# A minibinder against a bacterial hexapeptide-repeat transferase

The surface covered by the binder on this bacterial hexapeptide-repeat transferase was largely hydrophobic. It ran from exposed aromatic and methionine side chains, across small glycine and alanine residues, to strands and a short helix near the target's C-terminus. The binder, 86 residues long, laid two helices over it.

Target sequence: MISPPLNGACVGSVKIGRNVFINCNLLAMARGGITIEDNAMIAANVQLISNNHDPYDLCTLTCKPVLIREYAWVGAGATILPGVCIGRHAIVGAGSVVTKDVPDYAVAVGNPAKVIKMFDKEKFQED

Starting binder sequence: MVTFEPLSEERGEFEIVLVAGRSRLRLVYQDGVVTAESTPDLERYRRKLKETIEAVLEAGISPSQAAVVAYDMVDTIYQRLLARAN

Backbone model:
């Protein structure tokens, strides 16, 4: 039997900022760490996955943090894979599977998710 | 409440309406155009919603999938409004 890693990111650290909305059925696999920053919106049935098993040693967890930046909007049923950062004001379309970082102010959709738009941050300021 | 109405199944046209107390939002995709109207308290969501659905359609994603994305975004706004009322 192999014990899980004993560091803060791998021991189930979940940090949630102010004014975060989380709808129902969030699956948070948090051994690699999960941070959801202020004003983010997480729709229903989202999966945030910060850990996986090494394919060559199934008794070893690989942990990579998931970061949801402020004002990000993660659509229903989206899956965010280990090590992914969802940028500030980014939008992940419902049902997407996000395998790579989504830039600030980007819209990403699909499986695998692709960036399809960048908002104009100078004209699209949050108050 | 959030309602969805297909306006043309063949053309993938639709209307989504949010009503929560005095808050209102209406998103329509029809005749190749996305329009969105809302009460002032929802203006920040209205802009993101409109531009997101425009981008989804411009990327060649089907109108049916665009409707799913749109409905989810409107429902998320609605659920957040309900949560803040407590």
């Amino acid at each position: 039997m192999i014990s899980p890693p004993l560091n803060g990111a791998c021991v189930g650290s979940v940090k949630i900022g102010r004014n975060v909305f989380i709808n129902c059925n969030l699956l948070a696999m948090a051994r690699g760490g999960i941070t959801i920053e202020d004003n983010a919106m997480i729709a229903a049935n989202v999966q945030l996955i910060s850990n996986n098993h090494d394919p060559y040693d199934l008794c070893t967890l690989t942990c990579k943090p998931v970061l949801i930046r402020e004002y990000a909007w993660v659509g229903a049923g989206a899956t965010i894979l280990p090590g992914v950062c969802i940028g500030r004001h980014a939008i992940v379309g419902a049902g997407s599977v996000v395998t790579k970082d989504v830039p600030d102010y980007a819209v990403a959709v699909g499986n695998p998710a692709k960036v399809i738009k960048m908002f104009d941050k100078e004209k699209f300021q949050e108050d | 409440m959030v309602t969805f109405e297909p306006l043309s199944e063949e053309r993938g046209e639709f209307e989504i309406v949010l009503v929560a107390g005095r808050s209102r939002l209406r998103l329509v995709y029809q005749d190749g155009v996305v329009t969105a109207e809302s009460t002032p308290d929802l203006e920040r969501y209205r802009r993101k919603l409109k531009e997101t659905i425009e981008a989804v359609l411009e990327a060649g994603i089907s109108p049916s999938q665009a409707a799913v994305v749109a409905y989810d975004m409107v429902d998320t706004i609605y659920q957040r409004l309900l949560a803040r009322a407590n």

All structures and shifts in binding described here were computed, and none was measured. Each design made a few changes to the binder and was compared with the current lead, initially the starting sequence.

## The two helices and the surface around target Trp73

Design 1 combined Y45F, D72A and Q79G. Binder Tyr45 had rested against target Met41 and Trp73, and binder Gln79 against target Phe21. Binder Asp72 had covered target Gly75, Ala76 and Ala94, hydrogen bonding to the Ala76 backbone. The modelled interaction became much weaker, and the changes were dropped. Phe45 kept the tyrosine's partners, but Ala72 and Gly79 hardly reached the target, and binder Arg80 lost its hydrogen bonds to target Asn19. Shortening side chains on the second helix probably removed useful contact.

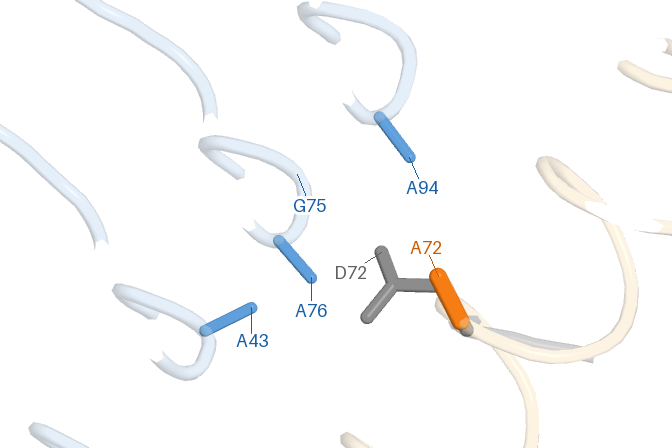
D72A beside target Ala43, Gly75, Ala76 and Ala94, with the old side chain gray, the new one orange and target residues blue. These views use one predicted model apiece and draw its polar contacts as dashes; the text counts only contacts that most of the models share.

Design 2 carried K48Q and T52I on the first helix. Binder Lys48 had hydrogen bonded to target His89 and lain along Ile91 and Phe124, while binder Thr52 touched target Ile91. The pair was predicted to be harmful and was not kept. Ile52 reached further, to target Val107 and Phe119, but Gln48 only grazed the surface. Losing the lysine's hydrogen bond and long aliphatic stem may have outweighed the added contact.

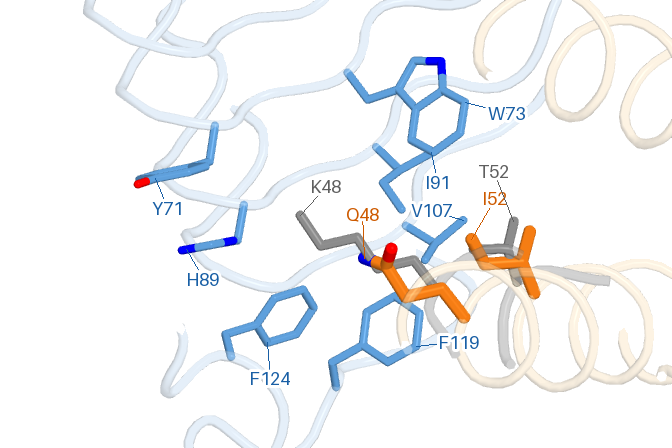
K48Q and T52I near target Trp73, His89, Ile91, Val107 and Phe119.

In design 3, M73F and R80F put aromatic rings on the second helix. Binder Met73 had sat against target Trp73 and Ile91, and binder Arg80 had lain across target Phe21 and Met41 while hydrogen bonding to Asn19. By the model, this design was far less likely to bind, so the lead stood. Both rings kept the hydrophobic partners, but the bonds to target Asn19 vanished, as did that from binder Lys48 to target His89. Rigid rings may have fitted less well than flexible chains.

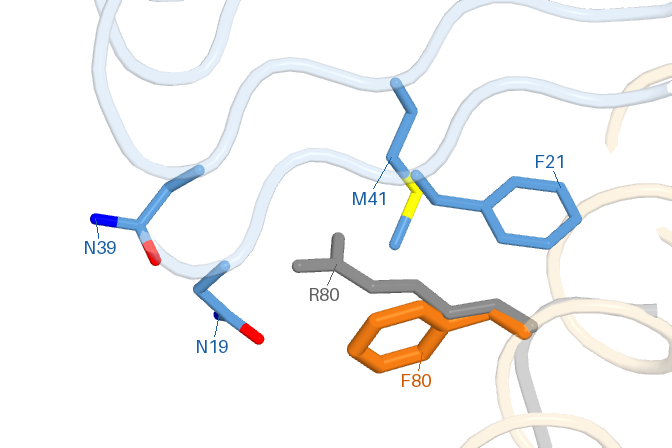
R80F with target Asn19, Phe21, Asn39 and Met41.

Design 4 paired R80F with M73R, again replacing the binder's arginine over target Phe21 and its methionine against target Trp73 and Ile91. Predicted binding weakened sharply, and both changes were discarded. The model could not place the binder reliably, leaving no contacts to read. A charge in the methionine's hydrophobic setting would plausibly have been costly.

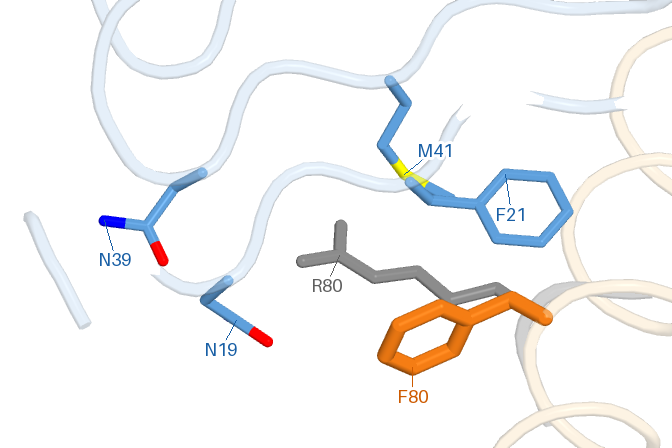
R80F, from the design that included M73R, near target Asn19, Phe21 and Met41.

Design 5 brought together Y45M, T52E and R80L, at binder positions that had faced target Met41 and Trp73, Ile91, and Asn19 and Phe21, respectively. The set was predicted to be very harmful and was rejected. Again no dependable binding arrangement emerged. A carboxylate beside target Ile91 was one possible cause among several.

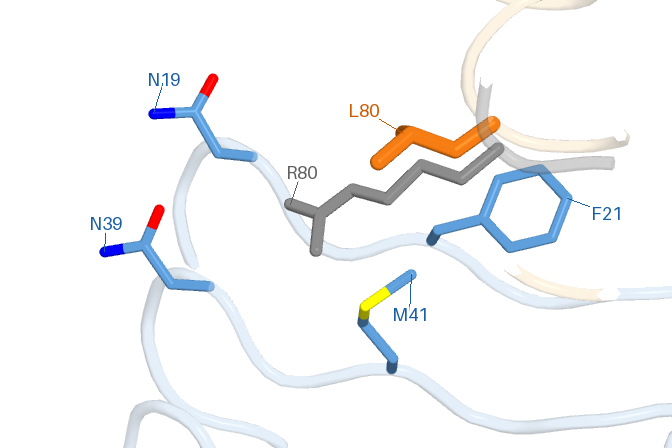
R80L beside target Asn19, Phe21, Asn39 and Met41.

## The surface near target Val109 and Phe119

Design 6 made R44D and V69I. Binder Arg44 had only brushed target Asp127, and binder Val69 had made glancing contact with target Gly93 and Ala94. The modelled interaction grew stronger, and this became the current lead. Asp44 remained peripheral, just grazing target Gln125, whereas Ile69 reached target Val109. The extra carbon probably helped close a hydrophobic gap, although the two changes were not separated.

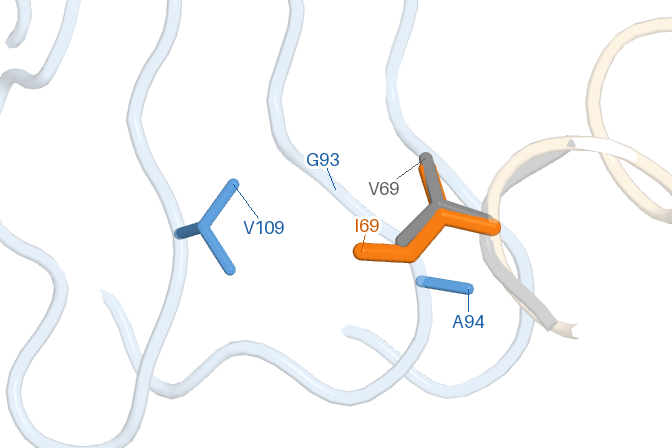
V69I next to target Gly93, Ala94 and Val109.

Design 7 introduced S8D and E51Y. Binder Ser8 had no lasting contact with the target. In the current lead, binder Glu51 lay against target Lys117 and Phe119 and formed salt bridges with Lys117 and Lys123. The pair was predicted to be helpful and was carried forward. Tyr51 settled against target Phe119, binder Glu58 took up a salt bridge with target Lys117, and Asp8 stayed off the interface. Aromatic contact may have been worth more than the exposed ion pairs it replaced.

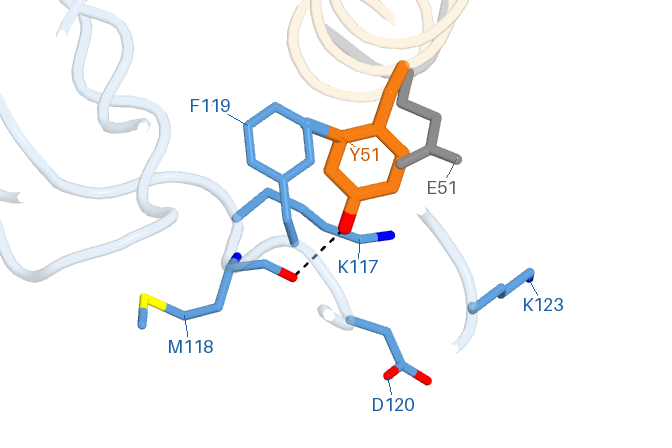
E51Y among target Lys117, Met118, Phe119, Asp120 and Lys123.

Design 8 combined K48W, T52V and I77Y. Binder Lys48 had touched target Trp73, Ile91 and Phe124 and bonded to His89, while binder Thr52 and Ile77 met target Ile91 and Trp73, respectively. The modelled interaction was far weaker, and the changes went no further. Val52 added target Phe119, but Trp48 lost the His89 bond and Tyr77 scarcely met the target. Binder Tyr45, Glu58 and Met73 also lost contacts, suggesting that the bulky rings disturbed the seating of both helices.

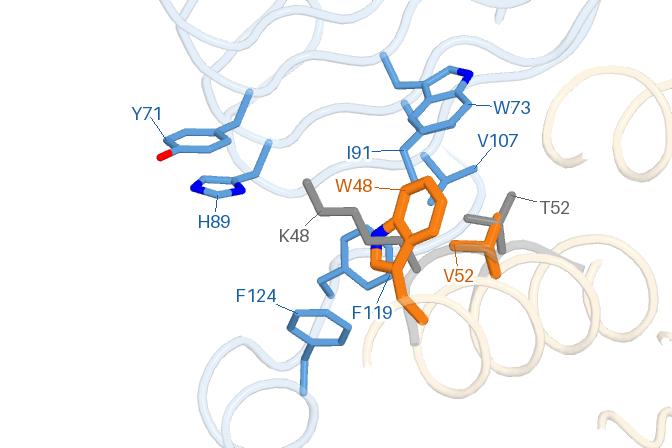
K48W and T52V near target Trp73, His89, Ile91, Phe119 and Phe124.

Design 9 tested T39S and D44R, the latter restoring the original arginine. Neither binder residue had been in steady contact with the target. The pair was predicted to be harmless, with no clear gain, and the current lead remained. Both new side chains also stayed off the target. This pointed to Ile69, rather than Asp44, as the likelier source of the gain in design 6.

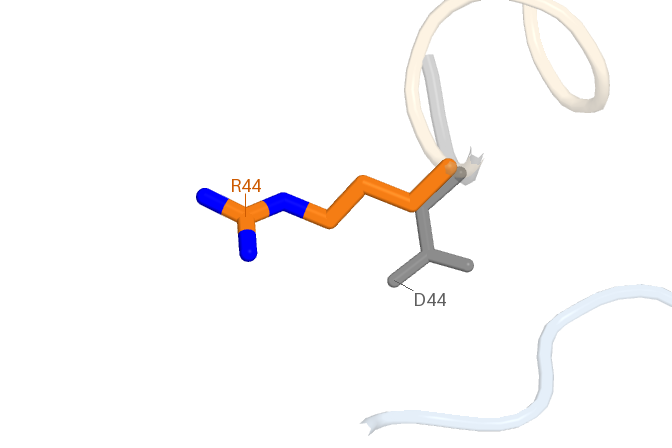
D44R, with no target residue close enough to be drawn.

Design 10 used Y51F and I69F. Binder Tyr51 had faced target Phe119, and binder Ile69 had touched target Gly93 and Val109. Modelled binding stayed about the same, so neither change was adopted. Phe51 spread over target Val107, Lys117, Met118 and Phe119, and Phe69 added target Ala94, though binder Ile61 lost target Val109. The tyrosine hydroxyl seemed dispensable, and position 69 appeared to have room for a ring.

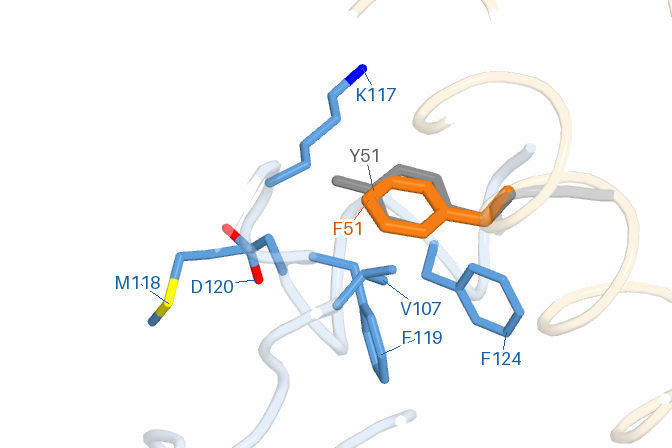
Y51F with target Val107, Lys117, Met118, Phe119 and Phe124.

Design 11 returned those positions to their starting residues with Y51E and I69V, replacing the ring against target Phe119 and the isoleucine against target Val109. The model made this binder less likely to bind, and the current lead was retained. Glu51 still touched target Lys117 and Phe119, but Val69 fell short of Val109, and binder Glu58 lost its salt bridge. The result supported larger, less polar residues at this pair of positions without apportioning the credit.

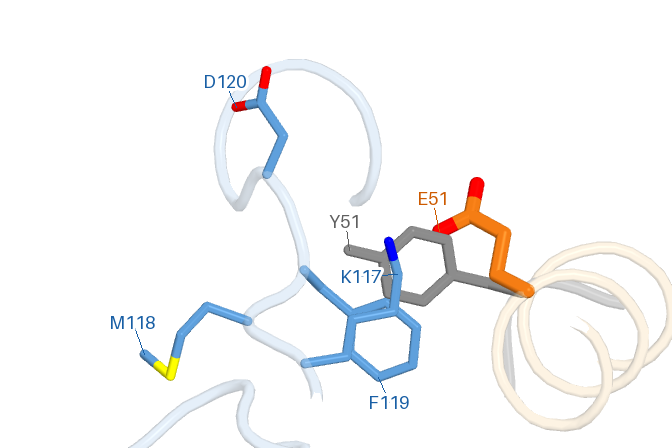
Y51E near target Lys117, Met118, Phe119 and Asp120.

## The first helix and the contacts flanking target Trp73

Design 12 contained Y45F, A55R and Q79S. Binder Tyr45 had touched target Met41 and Trp73, binder Ala55 target Lys117, and binder Gln79 target Phe21. The combination was predicted to be strongly harmful and was set aside. Ser79 still met Phe21, Phe45 kept only Trp73, and Arg55 reached target Lys117 and Phe119. Binder Glu58 lost its salt bridge and binder Lys48 its bond to target His89. A long, positive side chain beside the target's lysine may have both repelled and crowded it.

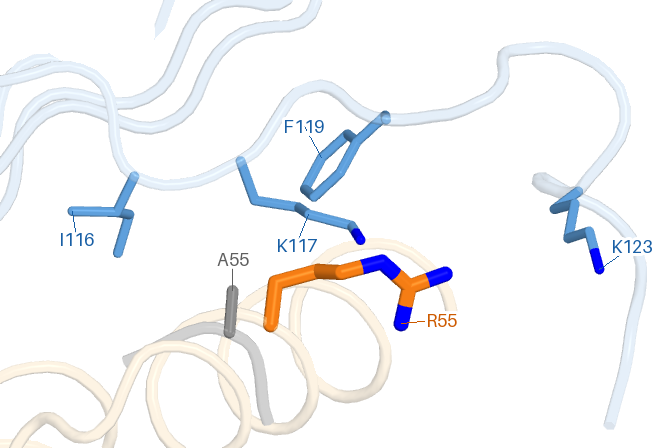
A55R beside target Ile116, Lys117, Phe119 and Lys123.

Design 13 made L27F, D44P and Y45F. Of the old binder residues, only Tyr45 had steady target contacts, with Met41 and Trp73. The modelled interaction strengthened, making this the current lead. Phe45 held the same partners, Phe27 and Pro44 stayed off the interface, and binder Lys48 gained a hydrogen bond to the backbone of target Tyr71. Binder Arg80 lost its bond to the backbone of target Asn19. The contacts did not establish a cause, though the gain suggested that Y45F had not driven the losses in designs 1 and 12.

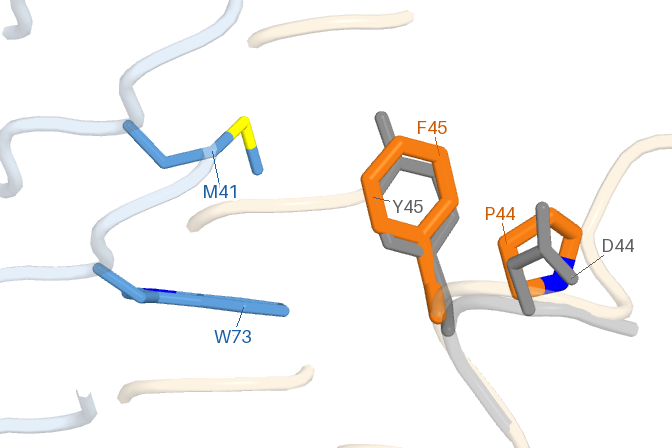
Y45F and D44P with target Met41 and Trp73.

Design 14 tried Y51W and T76I. In the current lead, binder Tyr51 lay among target Phe119, Lys123 and Phe124, and binder Thr76 among target Phe21, Ala43 and Trp73. By the model, binding became much less likely, and the pair was dropped. Trp51 kept the same neighbours, while Ile76 added target Met41 and Ile42. These contacts did not explain the loss, although either larger residue might have strained a close fit.

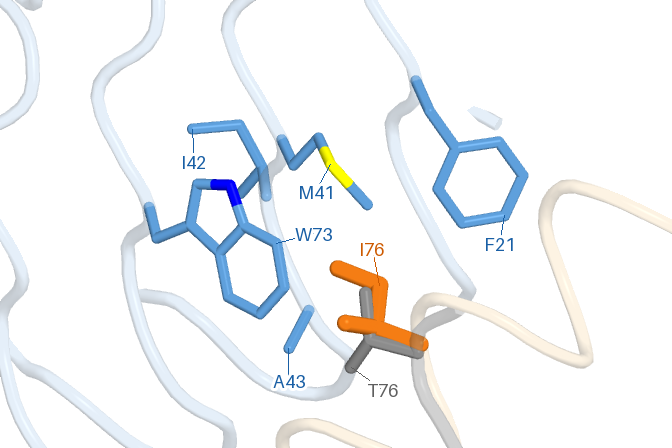
T76I among target Phe21, Met41, Ile42, Ala43 and Trp73.

Design 15 combined T52Y, R80A and R84Q. Binder Thr52 had touched target Ile91, binder Arg80 had covered target Phe21 and Met41, and binder Arg84 had hydrogen bonded to target Asn19. Predicted binding fell steeply, and the current lead stood. The binder's position on the target was too uncertain to interpret. Crowding at position 52 and the removal of both arginines were each plausible causes.

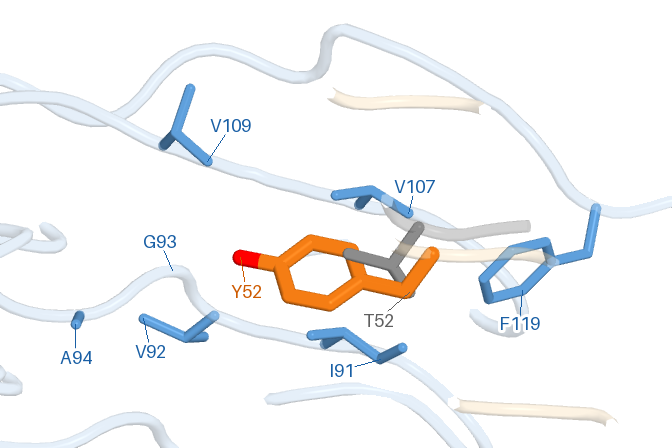
T52Y near target Ile91, Gly93, Val107, Val109 and Phe119.

Design 16 changed the first helix with F45M, K48E and A55L. Binder Phe45 had met target Met41 and Trp73, binder Lys48 had bonded to target Tyr71 and His89, and binder Ala55 had touched target Lys117. These changes were predicted to be very harmful and were not retained. Met45 lost target Trp73, Glu48 made neither hydrogen bond, and Leu55 extended to target Phe119. Unlike lysine, a charged glutamate cannot donate a hydrogen bond, which probably contributed.

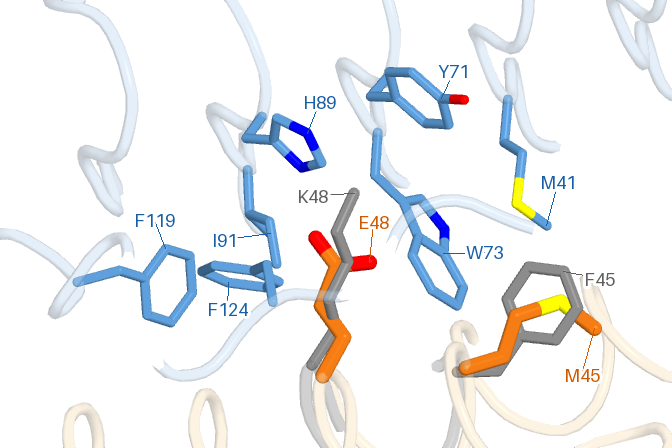
K48E and F45M near target Met41, Tyr71, Trp73, His89 and Ile91.

## The target's C-terminal strands

Design 17 carried A55L, I61Y and R80V. Binder Ala55 had faced target Lys117, binder Ile61 target Val109, and binder Arg80 target Phe21 and Met41. The modelled interaction weakened greatly, and the design was discarded. Tyr61 gained a hydrogen bond to the backbone of target Val109, Leu55 added target Phe119, and Val80 kept the arginine's partners, while binder Thr76 lost target Ala43. The contacts offered little explanation, but every design that enlarged Ala55 or replaced Arg80 had fared badly.

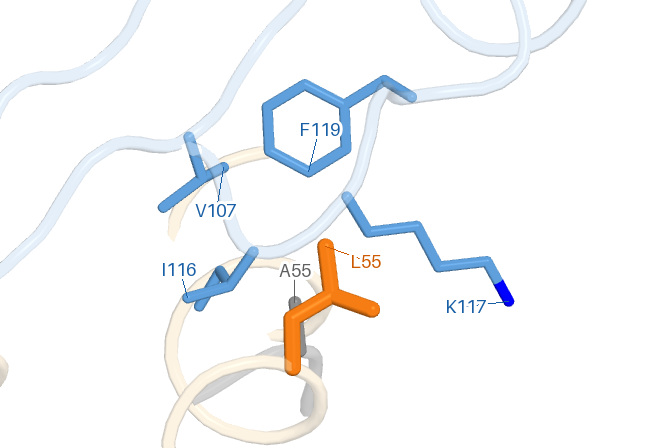
A55L with target Val107, Ile116, Lys117 and Phe119.

Design 18 made Y51E, V56Y and I69E. Binder Tyr51 had touched target Phe119, Lys123 and Phe124, binder Val56 target Ile116, and binder Ile69 target Val109. The model rated it far less likely to bind, and the current lead was kept. Glu51 retained only Phe119, and Tyr56 added target Val107 and Val109. Glu69 bonded to the backbone of target Ala94 but left Val109, while binder Asp72 and Met73 lost contacts. One hydrogen bond probably could not repay placing a charge on this nonpolar patch.

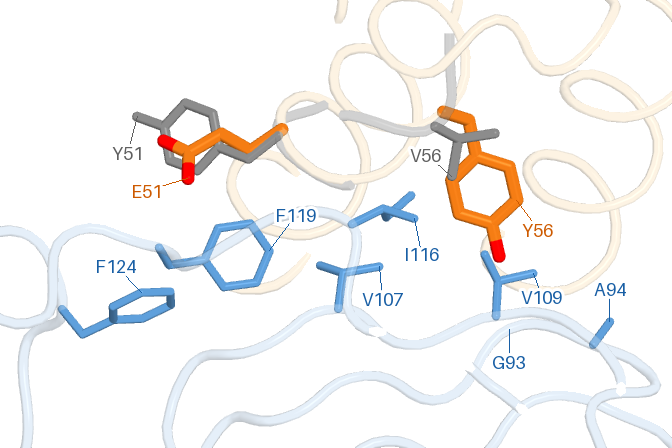
V56Y and Y51E near target Val107, Val109, Ile116, Phe119 and Phe124.

## What this surface wants from a binder

The best design overall was design 13, which differed from the start by S8D, L27F, R44P, Y45F, E51Y and V69I. It was predicted to bind far more strongly than the starting binder, with a confidently modelled interface.

Final binder sequence: MVTFEPLDEERGEFEIVLVAGRSRLRFVYQDGVVTAESTPDLEPFRRKLKYTIEAVLEAGISPSQAAVIAYDMVDTIYQRLLARAN

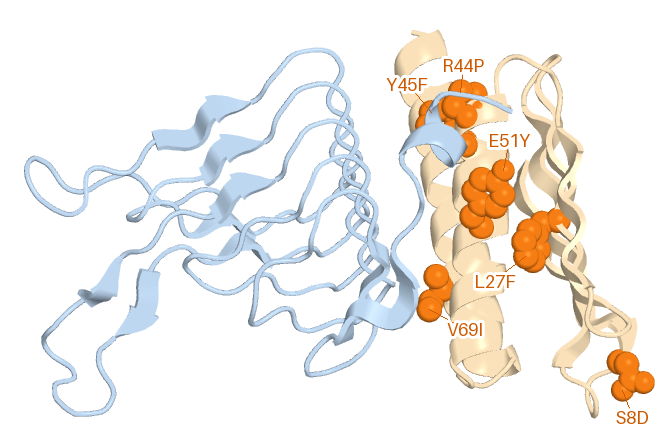
The whole final complex, with the target pale blue, the binder pale orange and side chains that differ from the start as orange spheres.

On the binder's first helix, the predictions favored phenylalanine or tyrosine at 45 against target Met41 and Trp73, and again at 51 against target Phe119. They favored lysine at 48, lying along target Ile91 and Phe124 and bonding to His89 and the Tyr71 backbone. Positions 52 and 55 did best as threonine and alanine, with binder Glu58 paired to target Lys117.

On the second helix, they favored isoleucine or phenylalanine at 69, large enough to reach target Val109. The best design also kept binder Asp72 bonded to the backbone of target Ala76, binder Met73 and Thr76 against target Trp73, binder Gln79 and Arg80 over target Phe21, and binder Arg84 bonded to target Asn19.

Because changes always came in groups, these preferences were inferences. The predictions argued against replacing binder Lys48 or Arg80, shortening Asp72 or Gln79, adding bulk at 52, 55 or 76, and putting charges at 52, 69 or 73. They favored hydrophobic contact where there was room for it, with the surrounding polar anchors left in place.